Student: The binder covers a surface where a helix lies beside strands and a loop, mixing hydrophobic and charged side chains. The target is a eukaryotic ribosomal protein/NADH dehydrogenase domain-containing protein, possibly just one domain of it.

Target: MASKLALNAAVSELRFVLCQSSPSSAGTREFVSKSYEAIKKANPRLPVLIREAAGAEPSLFVRTAPQGVEKRLSLANLNAADVKKALESLAK

Starting nanobody, numbered sequentially along the chain: QVQLVESGGGLVRTGGSLRLSCAASGSISEDVIFKWYRQAPGLQREWIATIQDEENPSYASSVEGRFTGSRENEETVYLYLNNLEPEDTAVYYCEVLDLERFPDYWGQGTQVTVSS

Folding the sequences together gives this model.
């Protein structure tokens, strides 16, 4: 039913950027791998983009309506629980 | 605005211990994550620990087993440095990630020097 992953309605796009192999992205890789489906179920119309790039600093980009402002949070060296906490902060 | 102040650095002999602290002043969000980094002269800044509210901290392999992070309260974290080696000599920095507002705040650093 409703979950901690049901985000604020103002959130219009999520974009995760990560490196496929780097240790600094390991928590982000784990979180996305395990949680992508749950995020989509809780937010069926929200675009959730996953971008893999060699050497990329893991990041979460959040776009909000109506102004379309995009904010970036570095996810470097966060474990999967930390990344989950960051995403849950958007449910408020 | 938020200010971070690291303290507790100093000169210590090989095998010694120190406790570093990072205190946030000003208005921080309820949802924050603290991280520790260090930078030795001529080297890139190295992540060493991530500490979140009431969760298990994580550590870089270079310090795991020797360094322990803990959170005193919402505004203060500690890093316990044990079994110090000359290679641990660096300026140690604290960073706060504000998960509600997304700004990153950094402190000025505290010098740790380990003599042989």
């Amino acid at each position: 039913m409703a979950s901690k992953l049901a985000l604020n309605a103002a959130v219009s796009e999520l974009r995760f950027v990560l490196c496929q192999s780097s240790p600094s992205s390991a928590g982000t890789r784990e979180f996305v791998s395990k949680s992508y489906e749950a995020i989509k179920k809780a937010n069926p119309r929200l675009p959730v983009l996953i971008r893999e790039a060699a050497g990329a600093e893991p990041s979460l980009f959040v776009r909000t309506a109506p102004q379309g402002v995009e904010k970036r949070l570095s996810l470097a060296n966060l474990n999967a629980a930390d990344v989950k906490k960051a995403l849950e902060s958007l449910a408020k | 605005q938020v200010q971070l102040v690291e303290s507790g650095g100093g000169l210590v002999r090989t095998g010694g211990s120190l406790r570093l602290s990072c205190a946030a002043s000003g208005s921080i969000s309820e949802d924050v994550i603290f991280k520790w980094y260090r930078q030795a002269p001529g080297l890139q800044r190295e992540w060493i620990a991530t500490i979140q509210d009431e969760e298990n901290p994580s550590y870089a392999s270079s310090v795991e087993g020797r360094f322990t992070g803990s959170r005193e309260n919402e505004e203060t974290v500690y890093l316990y440095l044990n079994n110090l080696e000359p290679e641990d000599t660096a300026v140690y920095y604290c960073e706060v990630l504000d998960l509600e507002r997304f700004p990153d705040y950094w402190g000025q650093g505290t010098q740790v020097t380990v003599s042989s």

Tutor: Every structure and binding effect here is a computed judgement, with nothing measured. Each mutant is compared with the parent sequence, the best design so far.

Student: In CDR3, Leu99 contacts target Leu73, Lys85 and Ala86 and makes a backbone hydrogen bond with Ser89, while Glu100 pairs with target Lys92. With leucine 99 to tyrosine and glutamate 100 to histidine, is the binder less sticky?

Tutor: Yes, far less, by prediction, and it has no reliable placement. Tyrosine may crowd the helix, or the lost charge may matter.

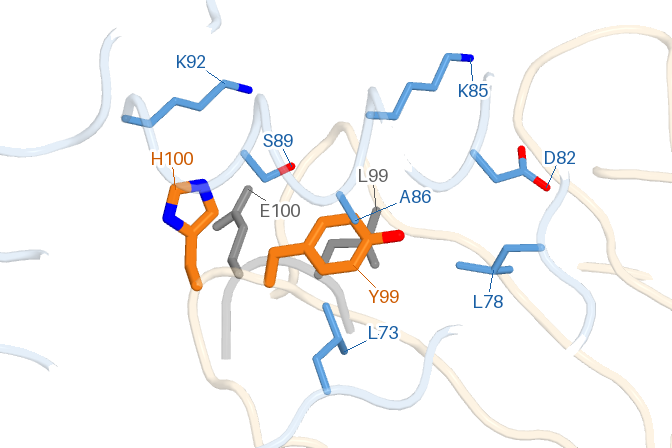
Leucine 99 to tyrosine and glutamate 100 to histidine (old side chains gray, new orange), with target residues including Leu73, Ser89 and Lys92 in blue. Each close-up shows one of several predicted models, with close polar atoms joined by dashes; the description keeps to bonds found in a majority of the models.

Student: Asp98 grazes target Leu73. Would aspartate 98 to glycine, with glutamate 100 to alanine at the Lys92 salt bridge, help engagement?

Tutor: No, it should hinder it badly, and the docking is again uncertain. Both mutants remove Glu100, suggesting its charge is useful, though glycine could also loosen the loop.

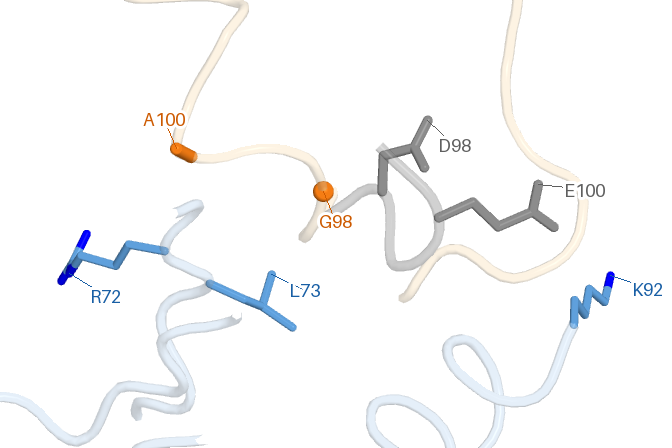
Aspartate 98 to glycine and glutamate 100 to alanine, overlaid on the parent's pose, with target Arg72, Leu73 and Lys92.

Student: In CDR2, Gln52 rests against target Asp82 and Asn56 brushes target Asn79. Do glutamine 52 to glycine and asparagine 56 to proline impair binding?

Tutor: No, predicted binding is about the same, so the parent stays. Both new residues only skim those partners, but binder Glu55 gains contact with target Ala81, perhaps compensating.

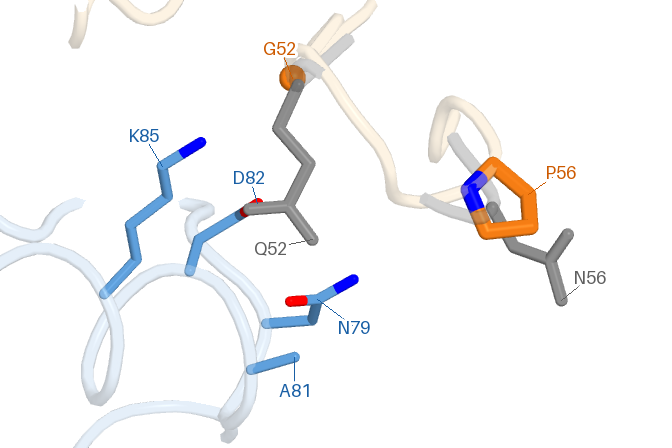
Glutamine 52 to glycine and asparagine 56 to proline, with target Asn79, Ala81 and Asp82.

Student: Ile33, in CDR1, sits against target Leu78 and Asp82. Does isoleucine 33 to arginine make the binder less sticky?

Tutor: Yes, much less in the model, with no dependable pose. Although arginine could pair with Asp82, its long, charged side chain probably suits the space beside Leu78 poorly.

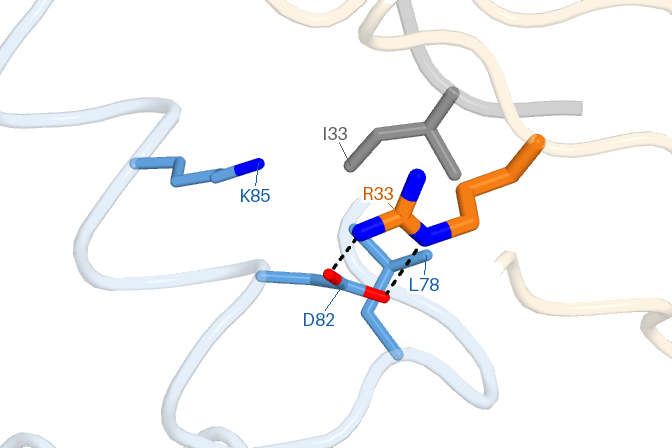
Isoleucine 33 to arginine, with target Leu78, Asp82 and Lys85.

Student: Asp53 has no steady partner, while Phe102 touches target Val62, Lys71, Arg72, Leu73 and Leu90. Would aspartate 53 to tyrosine and phenylalanine 102 to valine help?

Tutor: No, they should greatly hinder engagement, and no convincing complex emerges. Valine is likely too small for that largely hydrophobic pocket, but either swap could be responsible.

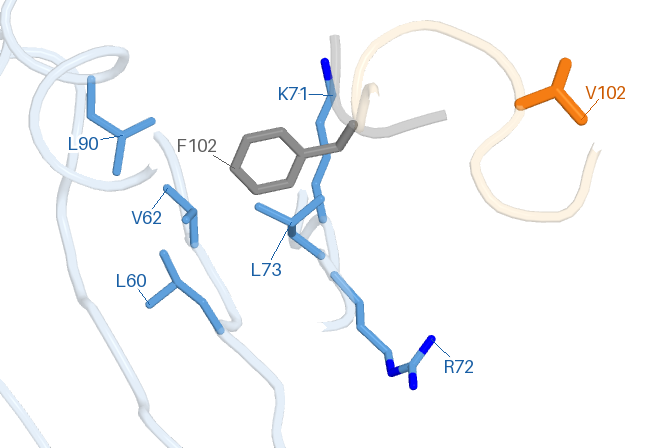
Phenylalanine 102 to valine, overlaid on the parent's pose, with target Val62, Leu73, Leu90 and their neighbours.

Student: Pro103, in CDR3, makes no lasting target contact. Does proline 103 to glycine impair binding?

Tutor: No, predicted binding improves, and this becomes the parent sequence. Gly103 just reaches target Leu73. Binder Glu54 gains a salt bridge to target Lys85 and Glu55 a hydrogen bond to target Asn79, while Gln52 eases off Asp82 and Leu99 off Leu73. A freer backbone may let the binder settle differently.

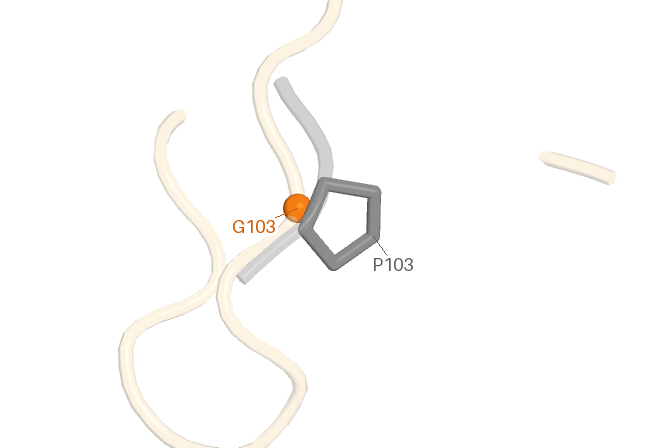
Proline 103 to glycine, with no target residue near enough to draw.

Student: Asp53, in CDR2, still lacks a steady partner. With aspartate 53 to isoleucine, is the binder less sticky?

Tutor: Yes, the prediction is far worse, without a trustworthy pose. Target contacts don't explain it. An acidic side chain here may support the loop's shape.

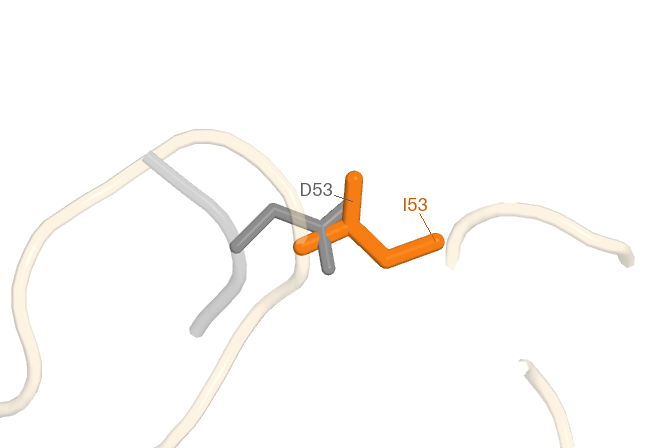
Aspartate 53 to isoleucine, with no target residue within drawing range.

Student: Thr50, in CDR2, hydrogen-bonds to the backbone of target Asn77, and Phe102 fills its pocket, now including target Leu60. Would threonine 50 to valine and phenylalanine 102 to histidine help?

Tutor: No, they should hinder engagement severely. Val50 touches target Asn77 and Leu78 but cannot make the hydrogen bond, and His102 keeps only Lys71 and Leu90. The new links from binder Glu54 and Glu55 vanish too. Losing a hydroxyl and putting a smaller, polar ring in the pocket could both be costly.

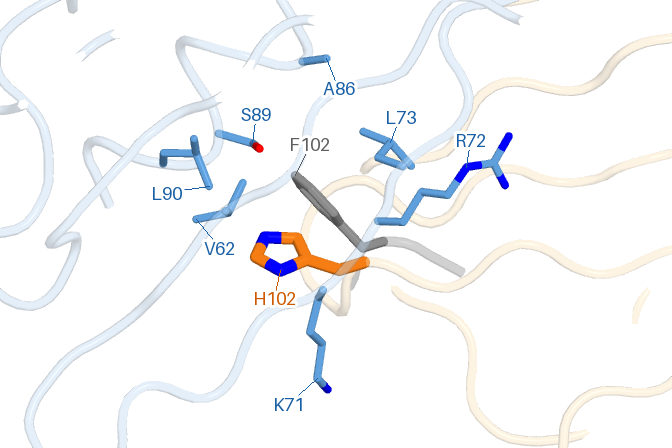
Phenylalanine 102 to histidine, with target Lys71, Leu73, Leu90 and their neighbours.

Student: Asp31, in CDR1, has no steady contact in this parent, and Arg101, in CDR3, grazes target Lys71. Do aspartate 31 to asparagine and arginine 101 to serine impair binding?

Tutor: No, computed binding improves, and both swaps join the parent. Asn31 brushes target Lys85 and Ser101 brushes Lys71, while binder Glu54 loses its salt bridge. Removing a positive charge near Lys71 may help, but neither swap is tested alone.

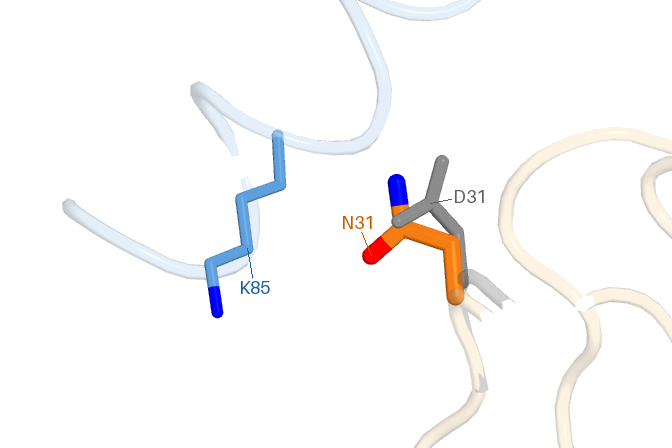
Aspartate 31 to asparagine, with target Lys85.

Student: Ser58, in CDR2, lightly touches target Asn77. Does serine 58 to threonine make the binder less sticky?

Tutor: No, it is predicted to be about equally sticky, and the parent stands. Thr58 has no consistent contact, so that light touch probably contributes little.

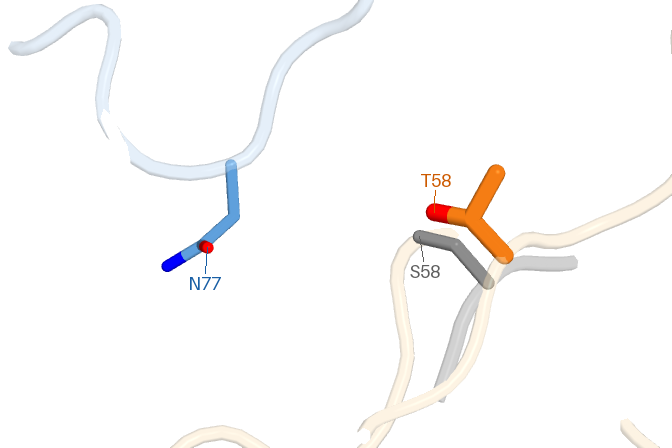
Serine 58 to threonine, with target Asn77.

Student: Gln52 now lies against target Asp82 and hydrogen-bonds to it. Would glutamine 52 to leucine help?

Tutor: No, modelled engagement seems unaffected, so we keep glutamine. Leu52 contacts target Asp82 and Lys85, and binder Tyr37 gains a hydrogen bond to target Asn77, while Ile33 leaves Asp82. The new contacts may offset the lost ones.

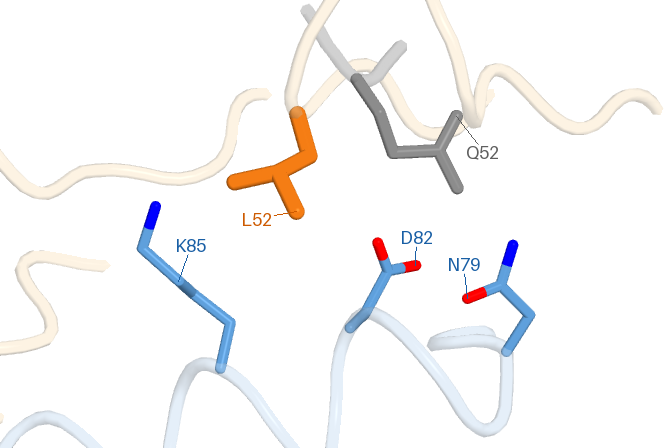
Glutamine 52 to leucine, with target Asn79, Asp82 and Lys85.

Student: Ile33 still meets target Leu78 and Asp82, and Asp53 has no regular partner. Do isoleucine 33 to tyrosine and aspartate 53 to tyrosine impair binding?

Tutor: Yes, predicted binding falls sharply. Tyr33 keeps both contacts and adds a hydrogen bond to the Asp82 backbone, Tyr53 finds no partner, and binder Leu97 loses target Leu78. Bulk at 33 may interfere, but each position has already fared badly when changed alone.

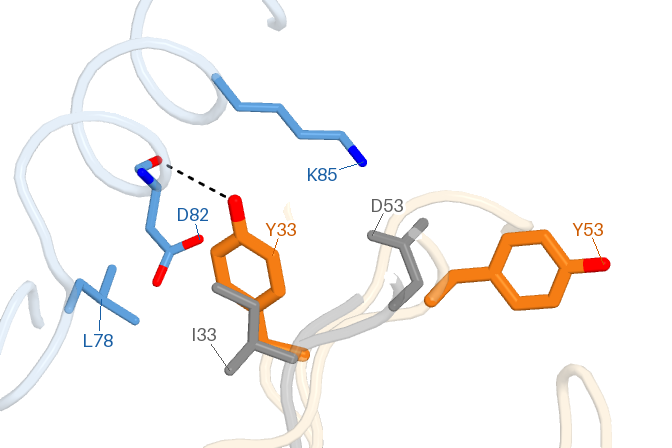
Isoleucine 33 to tyrosine and aspartate 53 to tyrosine, with target Leu78, Asp82 and Lys85.

Student: Glu55 skims target Asn79 and Ala81, while Leu99 touches target Ala86 and bonds to Ser89 through the backbone. With glutamate 55 to threonine and leucine 99 to threonine, is the binder less sticky?

Tutor: Yes, the prediction is worse. Thr55 loses contact, Thr99 keeps Ala86 without the hydrogen bond, and binder Ile33 slips off target Asp82. Both threonines may be too short.

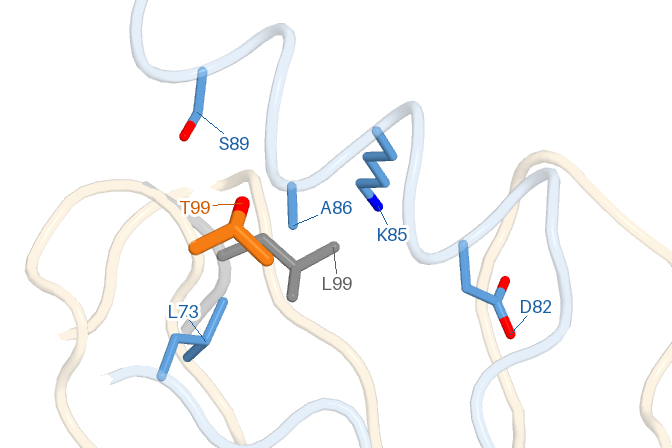
Leucine 99 to threonine, with target Ala86, Ser89 and their neighbours.

Student: Leu97, in CDR3, lies against target Leu73 and Leu78, while Asp53 stays clear. Would aspartate 53 to glutamate and leucine 97 to asparagine help?

Tutor: Yes, they should, and both enter the parent. Glu53 keeps the negative charge, still without a partner, and Asn97 only brushes target Leu73, Ser74 and Leu78. However, binder Asp104 now forms a salt bridge with target Arg72, touches Leu73 and hydrogen-bonds to the Ser74 backbone. Asparagine may let CDR3 settle against that strand, though the credit can't be divided.

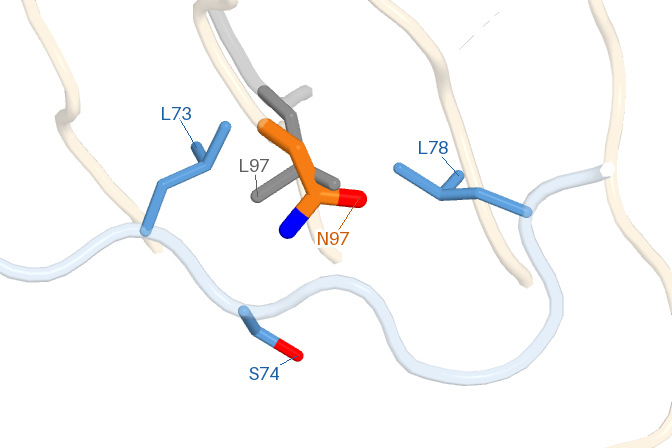
Leucine 97 to asparagine, with target Leu73, Ser74 and Leu78.

Student: Does isoleucine 33 to methionine, at the same contact with target Leu78 and Asp82, impair binding?

Tutor: Yes, greatly, according to the model. Met33 keeps both partners and reaches target Lys85, but binder Gln52 loses its packing against Asp82, Glu55 its bond to Asn79, and Asp104 its packing against Ser74. Arginine, tyrosine and methionine all reach farther than isoleucine, so a compact, branched shape probably matters.

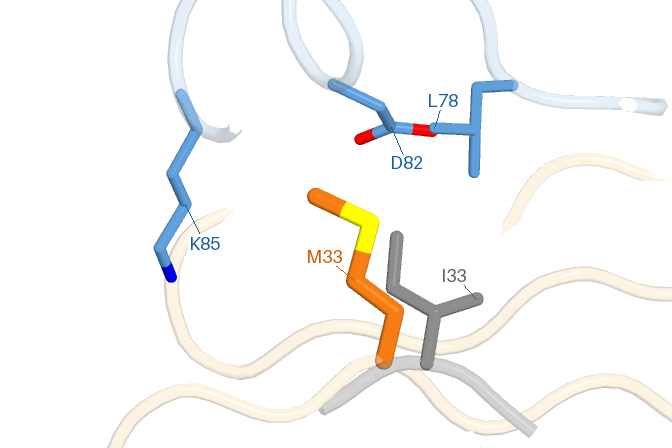
Isoleucine 33 to methionine, with target Leu78, Asp82 and Lys85.

Student: Gln52 hydrogen-bonds to target Asp82, and Glu55 to target Asn79, despite lying near Asp82's like charge. With glutamine 52 to glycine and glutamate 55 to threonine, is the binder less sticky?

Tutor: Yes, it is predicted to be. Neither replacement holds a contact. Changes at 52 were tolerated earlier, whereas both Thr55 mutants fare worse, so I suspect position 55, without proof.

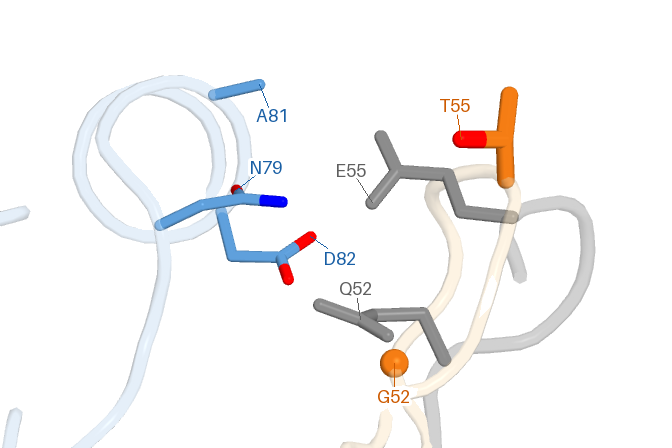
Glutamine 52 to glycine and glutamate 55 to threonine, with target Asn79, Ala81 and Asp82.

Student: Which design comes out best?

Tutor: The one carrying aspartate 31 to asparagine, aspartate 53 to glutamate, leucine 97 to asparagine, arginine 101 to serine and proline 103 to glycine. Its interface is confidently modelled, and its predicted binding is far better than the start's.

Its sequence is: QVQLVESGGGLVRTGGSLRLSCAASGSISENVIFKWYRQAPGLQREWIATIQEEENPSYASSVEGRFTGSRENEETVYLYLNNLEPEDTAVYYCEVNDLESFGDYWGQGTQVTVSS

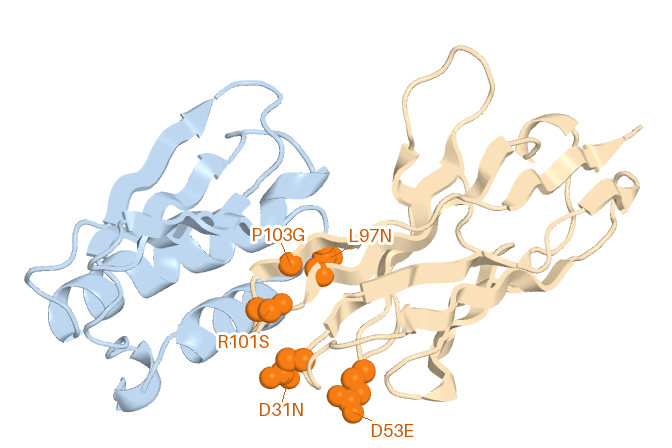
The whole final complex, with the target pale blue, the binder pale orange and side chains that differ from the start as orange spheres.

Student: So what does this target want from a binder?

Tutor: The predictions favor hydrophobic side chains that fit: Phe102 in the pocket lined by target Leu60, Val62, Leu73 and Leu90, Leu99 against target Leu73 and Ala86, and compact Ile33 against target Leu78.

Around them, they favor polar partners. Binder Lys35 and Thr50 bond to the backbone of target Ala76 and Asn77, with binder Trp47 against Asn77. Binder Glu55 reaches target Asn79, and Asp104 meets target Arg72 and Ser74. Binder positions 52 and 58 are more forgiving.

They also favor glycine at 103, an acid at 53 and, tentatively, small polar residues at 97 and 101. Avoid longer side chains at 33 and hydrophobic ones at 53. On the weaker evidence of paired swaps, avoid shrinking Phe102 or replacing Thr50, Glu55, Leu99 or Glu100.